The target was ketosteroid isomerase from Actinomycetota, and the binder was a nanobody. The site was a largely helical surface, bordered by loops and a little strand, with both hydrophobic and charged side chains.

Target sequence: MDLSPEHDQLIDRLITAIQAADTEGVRAIYAPDARIWHNFDEREQTVDENLATLLDLHRRATGITYTEIQRYDAPGGCIEQHVLVGQAKGGPLRIPAMIRFWITDGRITRLEEYLDTRQALVMYTG

Starting nanobody: EVQLVESGGGLVQPGGSLRLSCAASGFKFPIAVMGWFRQAPGQEREFVALIVIRLGLTDYEDSAKGRFTISRDNAKNTVYLQMNSLKPEDTGVYFCAAQELGFGRPDEEQYWGQGTQVTVSS

Modelled complex:
């Protein structure tokens, strides 16, 4: 199945906003009641909670960039595989991750992200 | 006001165990990371252990690995340091440290407790 151009463009806008720490740009892409989940979460985040973690990311690391991006069509949305890179006080940041997006009416309604938390340690050491 | 209150220090024989606690209160934002540092007389504070609260991720300085375990009780905003197989070189004042989940604040904003004395007599 082919990746929807609309979904592809929406996620491009998302990663651009995240790289720029543009919280209002990110908020505009989420549905107001969107749910954000990570494989290490005990419960889902609200939009506001997710935006707080975005700001914390940029506080702990510079040069935040998504690399090695691959996207695939999926029921109700798409999947993105990538490597998040940056520089943290504890050393280089390099986090391979996979995100499943659910998209309705041009907005993200749900996001599920899978990653290895050990690779984030450099943001907290040093 | 932000407070970190340590407890559980004391005098113990080599090979013994202690459990330190650090209760956190008064934070305006969620706590991102908590940890333990120790300071021997005449030396700088040295990292011992940390826990990233949301991630459950832990890290230890080399000599603590296999002997010390940091854990959390999120309902009480409390972290623990279980210290087993204590050695005389573990002697020092143990400080709890915490960082808030950040928005637009200085990079090195870290809160410290008053410390609790751990003495391992040889």
């Amino acid at each position: 199945m082919d990746l929807s151009p609309e979904h592809d463009q929406l996620i491009d806008r998302l990663i651009t906003a995240i790289q720029a720490a543009d919280t209002e740009g990110v908020r505009a892409i989420y549905a107001p009641d969107a749910r954000i989940w990570h494989n290490f979460d005990e419960r889902e985040q609200t939009v506001d909670e997710n935006l707080a973690t975005l700001l914390d990311l940029h506080r702990r690391a510079t040069g935040i960039t998504y690399t090695e991006i691959q996207r695939y069509d999926a029921p109700g949305g798409c999947i993105e595989q990538h490597v998040l890179v940056g520089q943290a006080k504890g050393g280089p940041l390099r986090i391979p991750a996979m995100i499943r997006f659910w998209i309705t009416d041009g907005r993200i309604t749900r996001l599920e992200e899978y990653l290895d938390t050990r690779q984030a340690l450099v943001m907290y050491t040093g | 006001e932000v407070q970190l209150v340590e407890s559980g220090g004391g005098l113990v024989q080599p090979g013994g165990s202690l459990r330190l606690s650090c209760a956190a209160s008064g934070f305006k934002f969620p706590i991102a990371v908590m940890g333990w540092f120790r300071q021997a007389p005449g030396q700088e504070r040295e990292f011992v252990a940390l826990i990233v609260i949301r991630l459950g991720l832990t890290d230890y300085e080399d000599s603590a690995k296999g002997r010390f375990t940091i854990s959390r009780d999120n309902a009480k905003n409390t972290v623990y340091l279980q210290m087993n197989s204590l050695k005389p070189e573990d002697t020092g004042v143990y400080f709890c440290a915490a960082q808030e989940l950040g928005f637009g604040r200085p990079d090195e904003e870290q809160y410290w407790g008053q410390g609790t004395q751990v003495t391992v007599s040889s």

All structures and binding outcomes here were computed, not measured. Residues are numbered sequentially along each chain, not by an antibody scheme. Each design was built on and compared with the best so far, called the template.

## Design 1: positions 58, 103 and 109

The substitutions were Thr58 to Trp in CDR2, and Phe103 to Tyr and Glu109 to Tyr in CDR3. Only Phe103 had steady contacts, with target Ala52 and Leu55. Computed binding went up, and this became the template. Trp58 and Tyr103 made backbone hydrogen bonds to target Arg118 and Arg59 respectively, while Tyr109 found no lasting partner. Those bonds may have helped, but no single substitution can be credited.

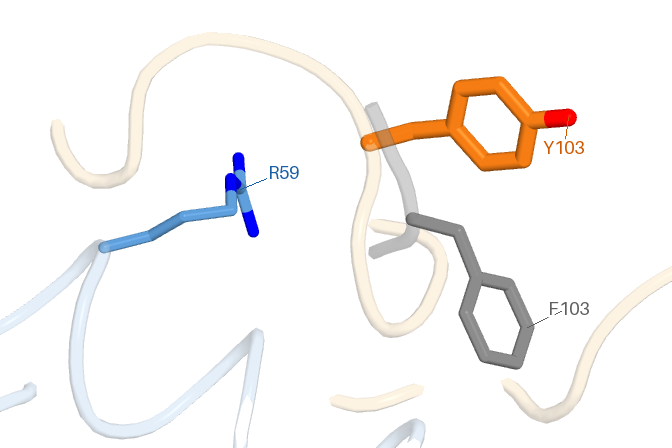
Phe103 to Tyr near target Arg59, with the old binder overlaid on the new pose (old side chain gray, new orange, target blue). Only one of the repeated predictions is pictured each time, with dashes for its possible hydrogen bonds; a bond that most other predictions lack is treated as absent in the text.

## Design 2: positions 55, 59 and 102

Leu55 to Gln and Asp59 to Tyr in CDR2 came with Gly102 to Tyr in CDR3. Leu55 had nestled against target Phe40, Thr117 and Tyr124, Asp59 had touched target Thr125, and Gly102 had hydrogen-bonded to target Asp56. The predicted loss was large. Tyr59 reached target Leu121, but Gln55 and Tyr102 only grazed the surface. Putting a polar amide on a hydrophobic patch probably contributed.

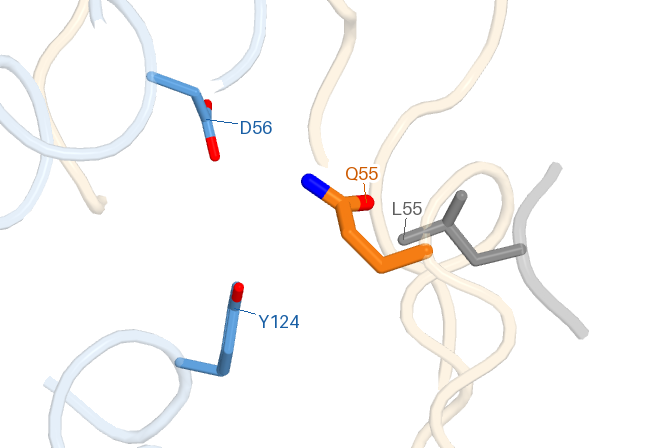
Leu55 to Gln near target Asp56 and Tyr124, with the old binder overlaid on the new pose.

## Design 3: position 99

Gln99 to Asp changed a CDR3 residue that hydrogen-bonded to target Arg60. It was predicted to bind worse. Asp99 held no steady contact, probably because it was too short to reach the arginine despite its complementary charge.

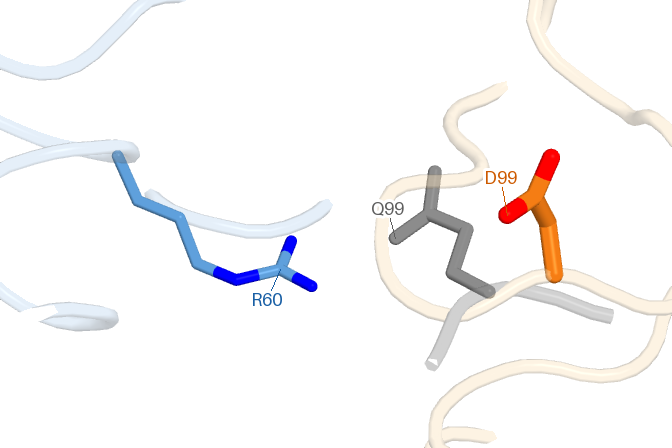
Gln99 to Asp beside target Arg60.

## Design 4: position 106

Pro106 to Asp replaced a CDR3 ring resting on target Arg60. The prediction hardly moved, so the template stayed. Asp106 only brushed target Arg59 and Arg60, though a new backbone hydrogen bond from binder Arg105 to target Arg59 may have compensated.

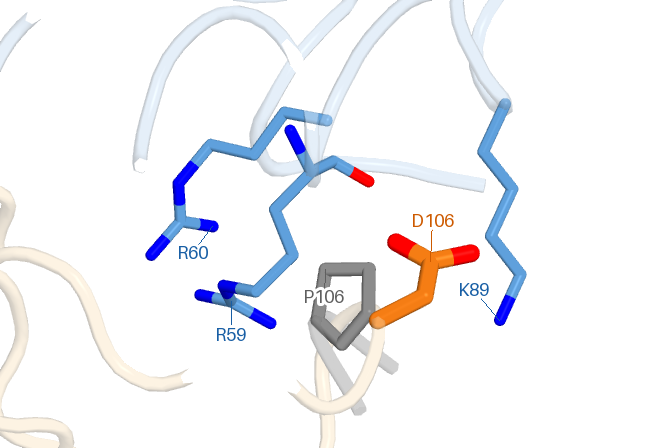
Pro106 to Asp with target Arg59, Arg60 and Lys89.

## Design 5: position 104

Gly104 to His added a side chain where the CDR3 backbone hydrogen-bonded to target Arg59. Computed binding stayed level, and glycine was kept. His104 made only glancing contact, and binder Gly102 lost its bond to target Asp56. The contacts did not explain why this was tolerated.

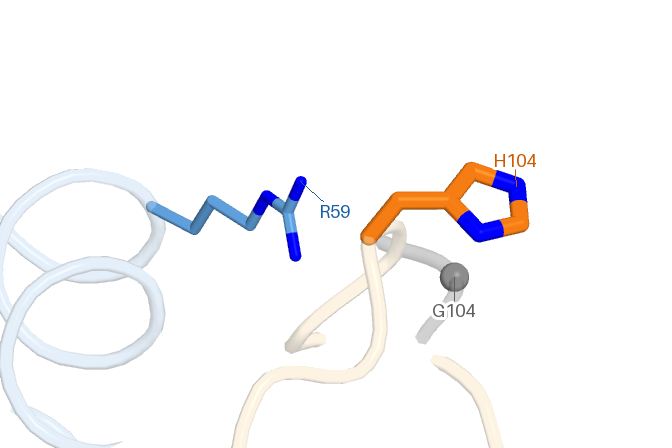
Gly104 to His beside target Arg59.

## Design 6: position 33

Val33 to Gln altered a CDR1 residue lying against target Tyr124. It came out about even and was not adopted. Gln33 hydrogen-bonded to target Arg60 instead, apparently trading packing for a polar contact of similar worth.

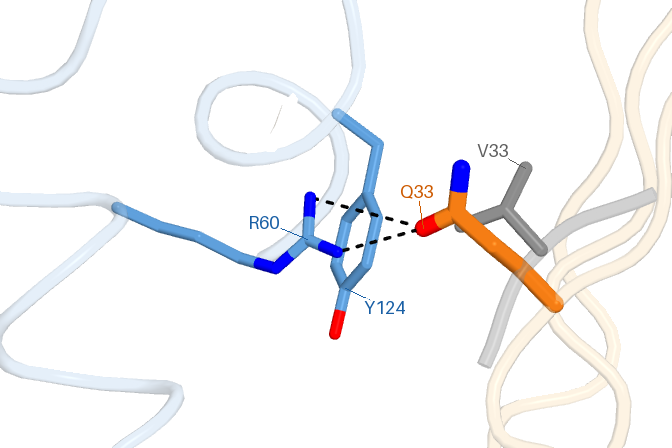
Val33 to Gln with target Arg60 and Tyr124.

## Design 7: position 101

Leu101 to Tyr enlarged a CDR3 side chain touching target Ala52 and Asp56. Predicted binding was much the same, and leucine stayed. Tyr101 kept only the Asp56 contact, suggesting that an exact fit mattered little here.

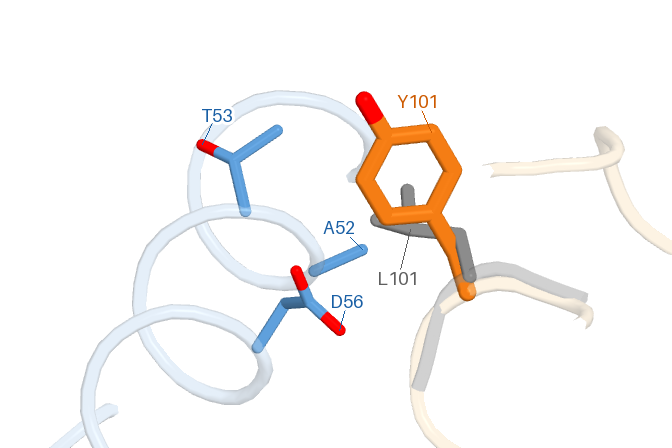
Leu101 to Tyr with target Ala52, Thr53 and Asp56.

## Design 8: positions 52, 54 and 101

Val52 to Thr and Arg54 to Lys in CDR2 accompanied Leu101 to Ile. Val52 had touched target Tyr124, and Leu101 target Ala52 and Asp56. Arg54 had engaged the target through a hydrogen bond to His38, packing against Phe40 and a salt bridge to Asp41. The design came out far behind in the prediction.

Thr52 and Ile101 still touched the target. Lys54 kept the salt bridge but lost the other contacts and sat near the like charge of target Arg43. Lysine lacks arginine's flat guanidinium group, making it the likeliest cause, though it was not tested alone.

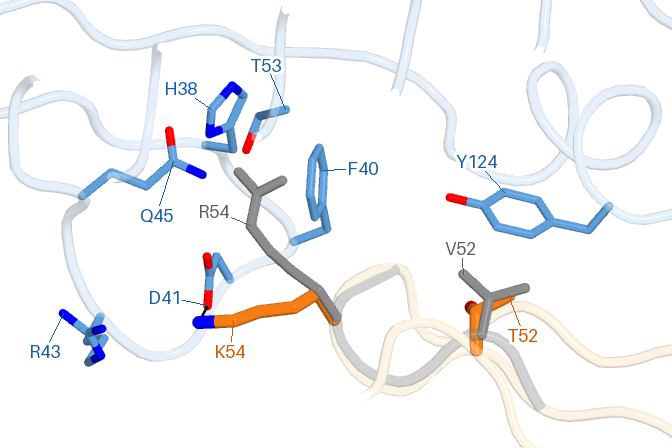
Arg54 to Lys and Val52 to Thr with target His38, Phe40, Asp41, Arg43 and Tyr124.

## Design 9: positions 55, 59 and 103

This combined Leu55 to Ser, Asp59 to Tyr and Tyr103 to Trp. On the target, the old residues had contacted the Phe40 patch, Thr125 and Arg59 respectively. Computed binding fell sharply. The complex could not be modelled reliably, so there were no contacts to interpret, although a small polar serine would be expected to cover that patch poorly.

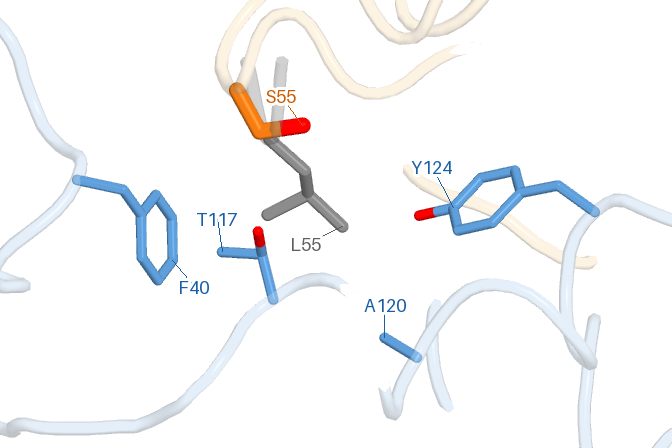
Leu55 to Ser, overlaid on the template's pose, with target Phe40, Thr117, Ala120 and Tyr124.

## Design 10: position 107

Asp107 to Pro removed a CDR3 carboxylate that lay against target Lys89 and formed a salt bridge with it. The substitution was predicted to stabilize the complex and was carried forward. Pro107 kept the packing without the charge pair. Contacts alone did not explain the gain, but proline may have favored a useful loop shape.

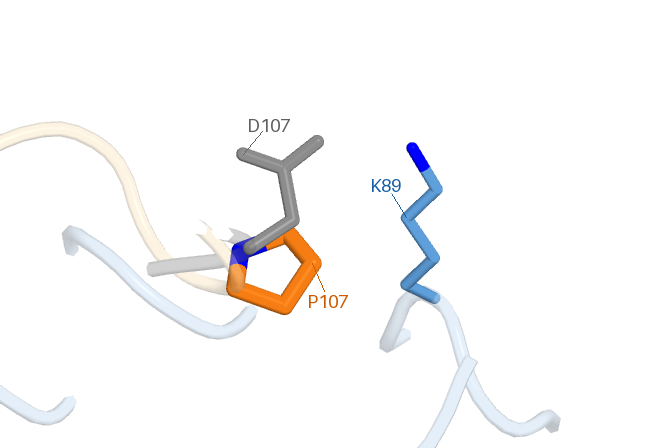
Asp107 to Pro beside target Lys89.

## Design 11: position 101

Leu101 to Ile moved the branch point of the side chain touching target Ala52 and Asp56. There was no clear predicted change, and the template stood. Ile101 kept both contacts and added target Thr53, again suggesting a permissive position.

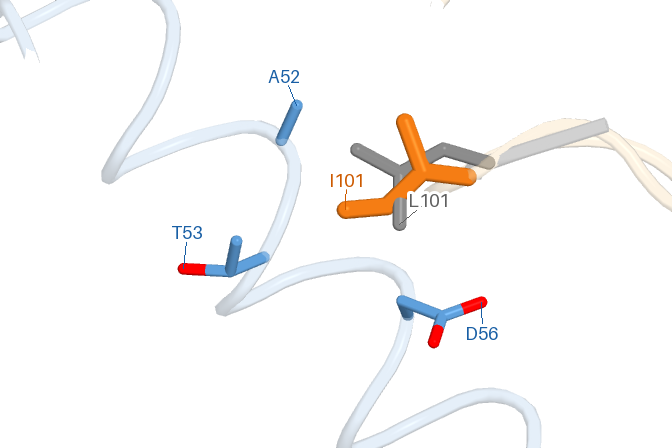
Leu101 to Ile with target Ala52, Thr53 and Asp56.

## Design 12: position 99

Gln99 to Glu put a charge on the residue hydrogen-bonded to target Arg60. Computed binding held steady, so glutamine remained. Glu99 formed a salt bridge with that arginine, while CDR1 gained contacts and CDR3 lost some. Taken with Asp99, this suggested that reach mattered more than charge.

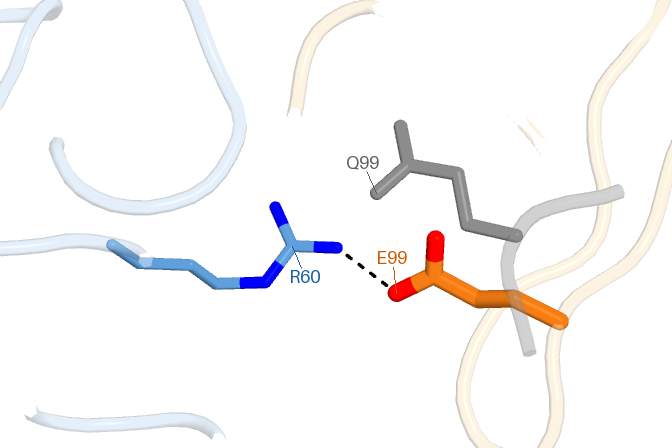
Gln99 to Glu beside target Arg60.

## Design 13: positions 55, 101 and 106

Leu55 to Phe, Leu101 to Ile and Pro106 to Thr came together. The leucines had touched the target's Phe40 patch and its Ala52 and Asp56 respectively, and the proline target Arg59 and Arg60. The result was a predicted loss. Phe55 covered the patch and added target Ala120, Ile101 shifted to target Thr53, and Thr106 made little contact. The aromatic ring may have fitted less well despite touching more.

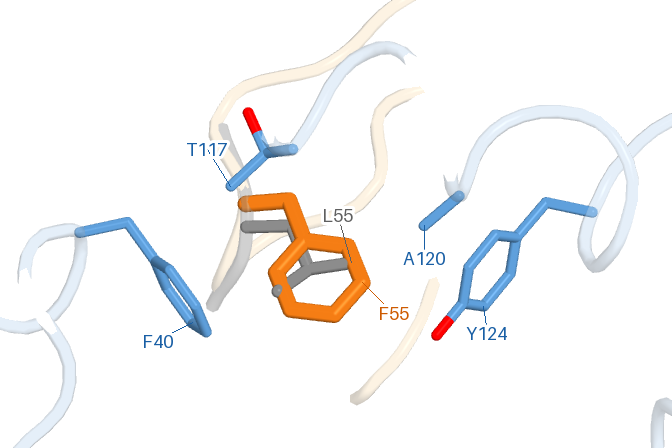
Leu55 to Phe with target Phe40, Thr117, Ala120 and Tyr124.

## Design 14: positions 28, 101 and 106

Leu101 to Ile and Pro106 to Thr were repeated, now with Lys28 to Thr at a CDR1 position lacking steady contact. This tied with the template in the prediction and was not kept. Thr28 remained unengaged, Ile101 touched target Thr53 and Asp56, and binder Pro107 took over the packing against target Arg59 and Arg60. Tolerance of the shared pair pointed to Phe55 as the previous design's problem.

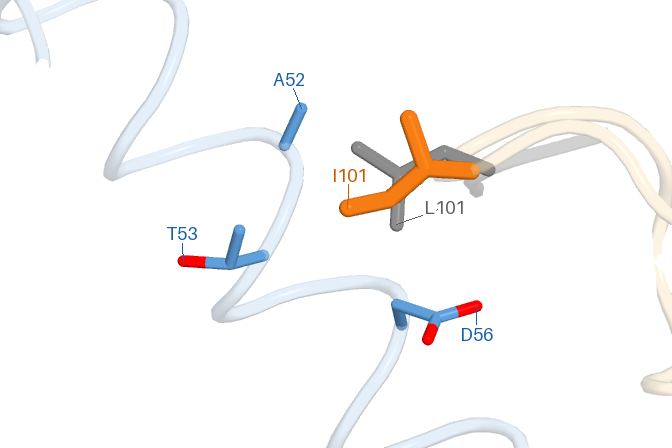
Leu101 to Ile near target Ala52, Thr53 and Asp56.

## Design 15: position 102

Gly102 to Leu changed a residue whose only contact was now a backbone hydrogen bond to target Arg59. It came out ahead in the prediction and became the template. Leu102 lay against target Ala52, Leu55 and Asp56, while binder Tyr103 regained its backbone bond to target Arg59. The leucine probably buried helix surface that glycine had left uncovered.

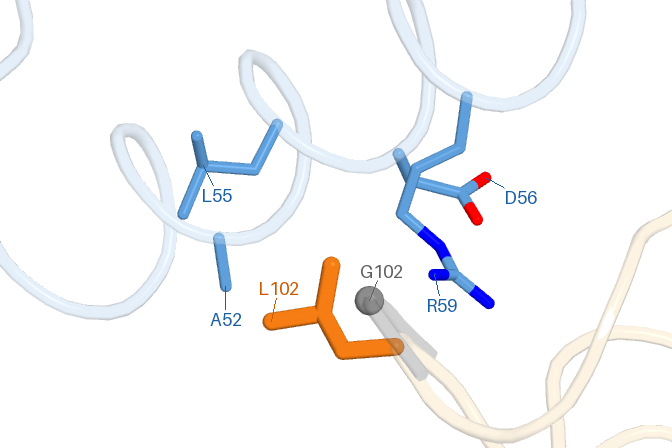
Gly102 to Leu with target Ala52, Leu55, Asp56 and Arg59.

## Design 16: positions 54, 58 and 102

The substitutions were Arg54 to Tyr, Trp58 to Tyr and Leu102 to Asn. Arg54 had contacted target Phe40, Asp41 and Thr53, Trp58 target Arg118, and Leu102 the helix around target Ala52. Computed binding went down. Tyr54 hydrogen-bonded to target Asp56 and Tyr124 but gave up the salt bridge, while Tyr58 and Asn102 made backbone bonds without the former packing. The new polar contacts apparently did not repay those losses.

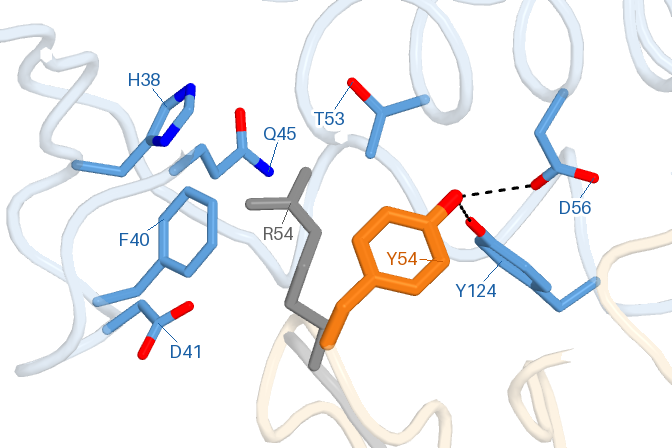
Arg54 to Tyr with target Phe40, Asp41, Thr53, Asp56 and Tyr124.

## Design 17: positions 50, 54 and 104

Leu50 to Val in CDR2 joined Arg54 to Lys and Gly104 to Ile. Leu50 had skimmed target Tyr124 and Thr125, Arg54 had paired with target Asp41, and Gly104 had bonded to target Arg59. The set was predicted to destabilize the complex severely. No trustworthy pose emerged, leaving the cause uncertain, though Lys54 had also featured in design 8.

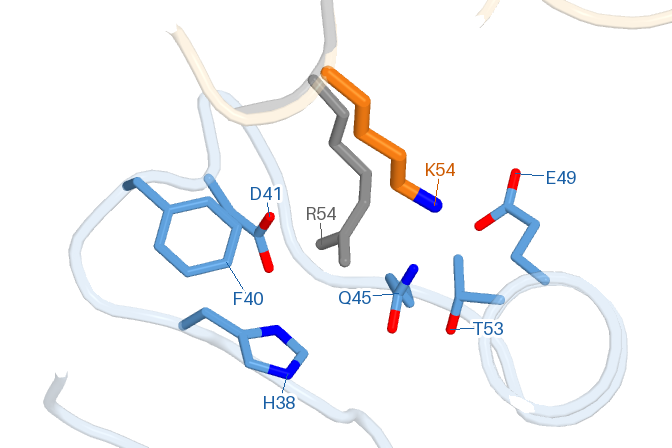
Arg54 to Lys, overlaid on the template's pose, with target His38, Phe40, Asp41 and Thr53.

## Design 18: position 55

Leu55 to Tyr changed only the residue seated against target Phe40, Thr117 and Tyr124. It was predicted to bind far worse. Tyr55 touched the same residues, so its contacts did not explain the drop. A rigid ring with a polar hydroxyl may have suited the patch poorly.

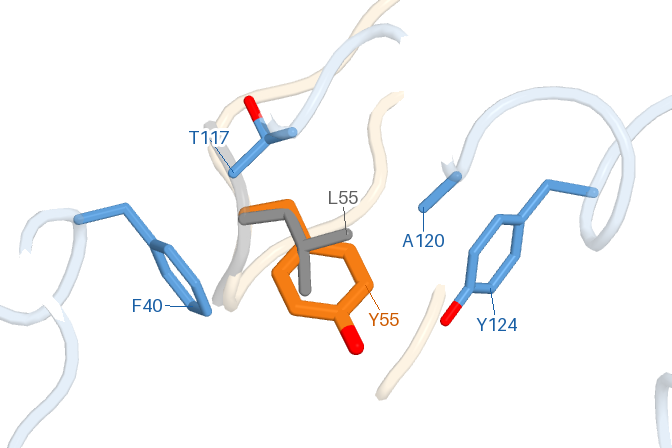
Leu55 to Tyr with target Phe40, Thr117, Ala120 and Tyr124.

## What the predictions favored

Design 15 was the best, far ahead of the start in predicted binding and with a confidently modelled interface. It carried Thr58 to Trp, Gly102 to Leu, Phe103 to Tyr, Asp107 to Pro and Glu109 to Tyr.

Final nanobody: EVQLVESGGGLVQPGGSLRLSCAASGFKFPIAVMGWFRQAPGQEREFVALIVIRLGLWDYEDSAKGRFTISRDNAKNTVYLQMNSLKPEDTGVYFCAAQELLYGRPPEYQYWGQGTQVTVSS

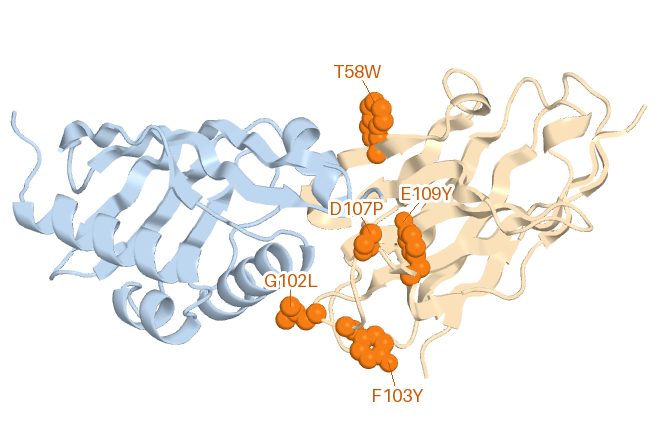
The final complex, with the target pale blue, the binder pale orange and side chains differing from the start as orange spheres.

In CDR2, the predictions favored aliphatic side chains (Val52, Leu55 and Leu57) over the patch around target Phe40, Thr117 and Tyr124. Beside them, Arg54 paired with target Asp41, and Trp58 lay against target Arg118. In CDR3, they favored leucine at 102 against the target helix, proline at 107, and glutamine or glutamate at 99 to reach target Arg60. Binder positions 33, 101 and 106 were more forgiving.

The predictions argued against shortening binder residue 99 or putting aromatic or polar residues at 55, though only tyrosine was tested alone there. Every design replacing Arg54 also fell behind, always alongside other substitutions, so arginine remained the safer choice.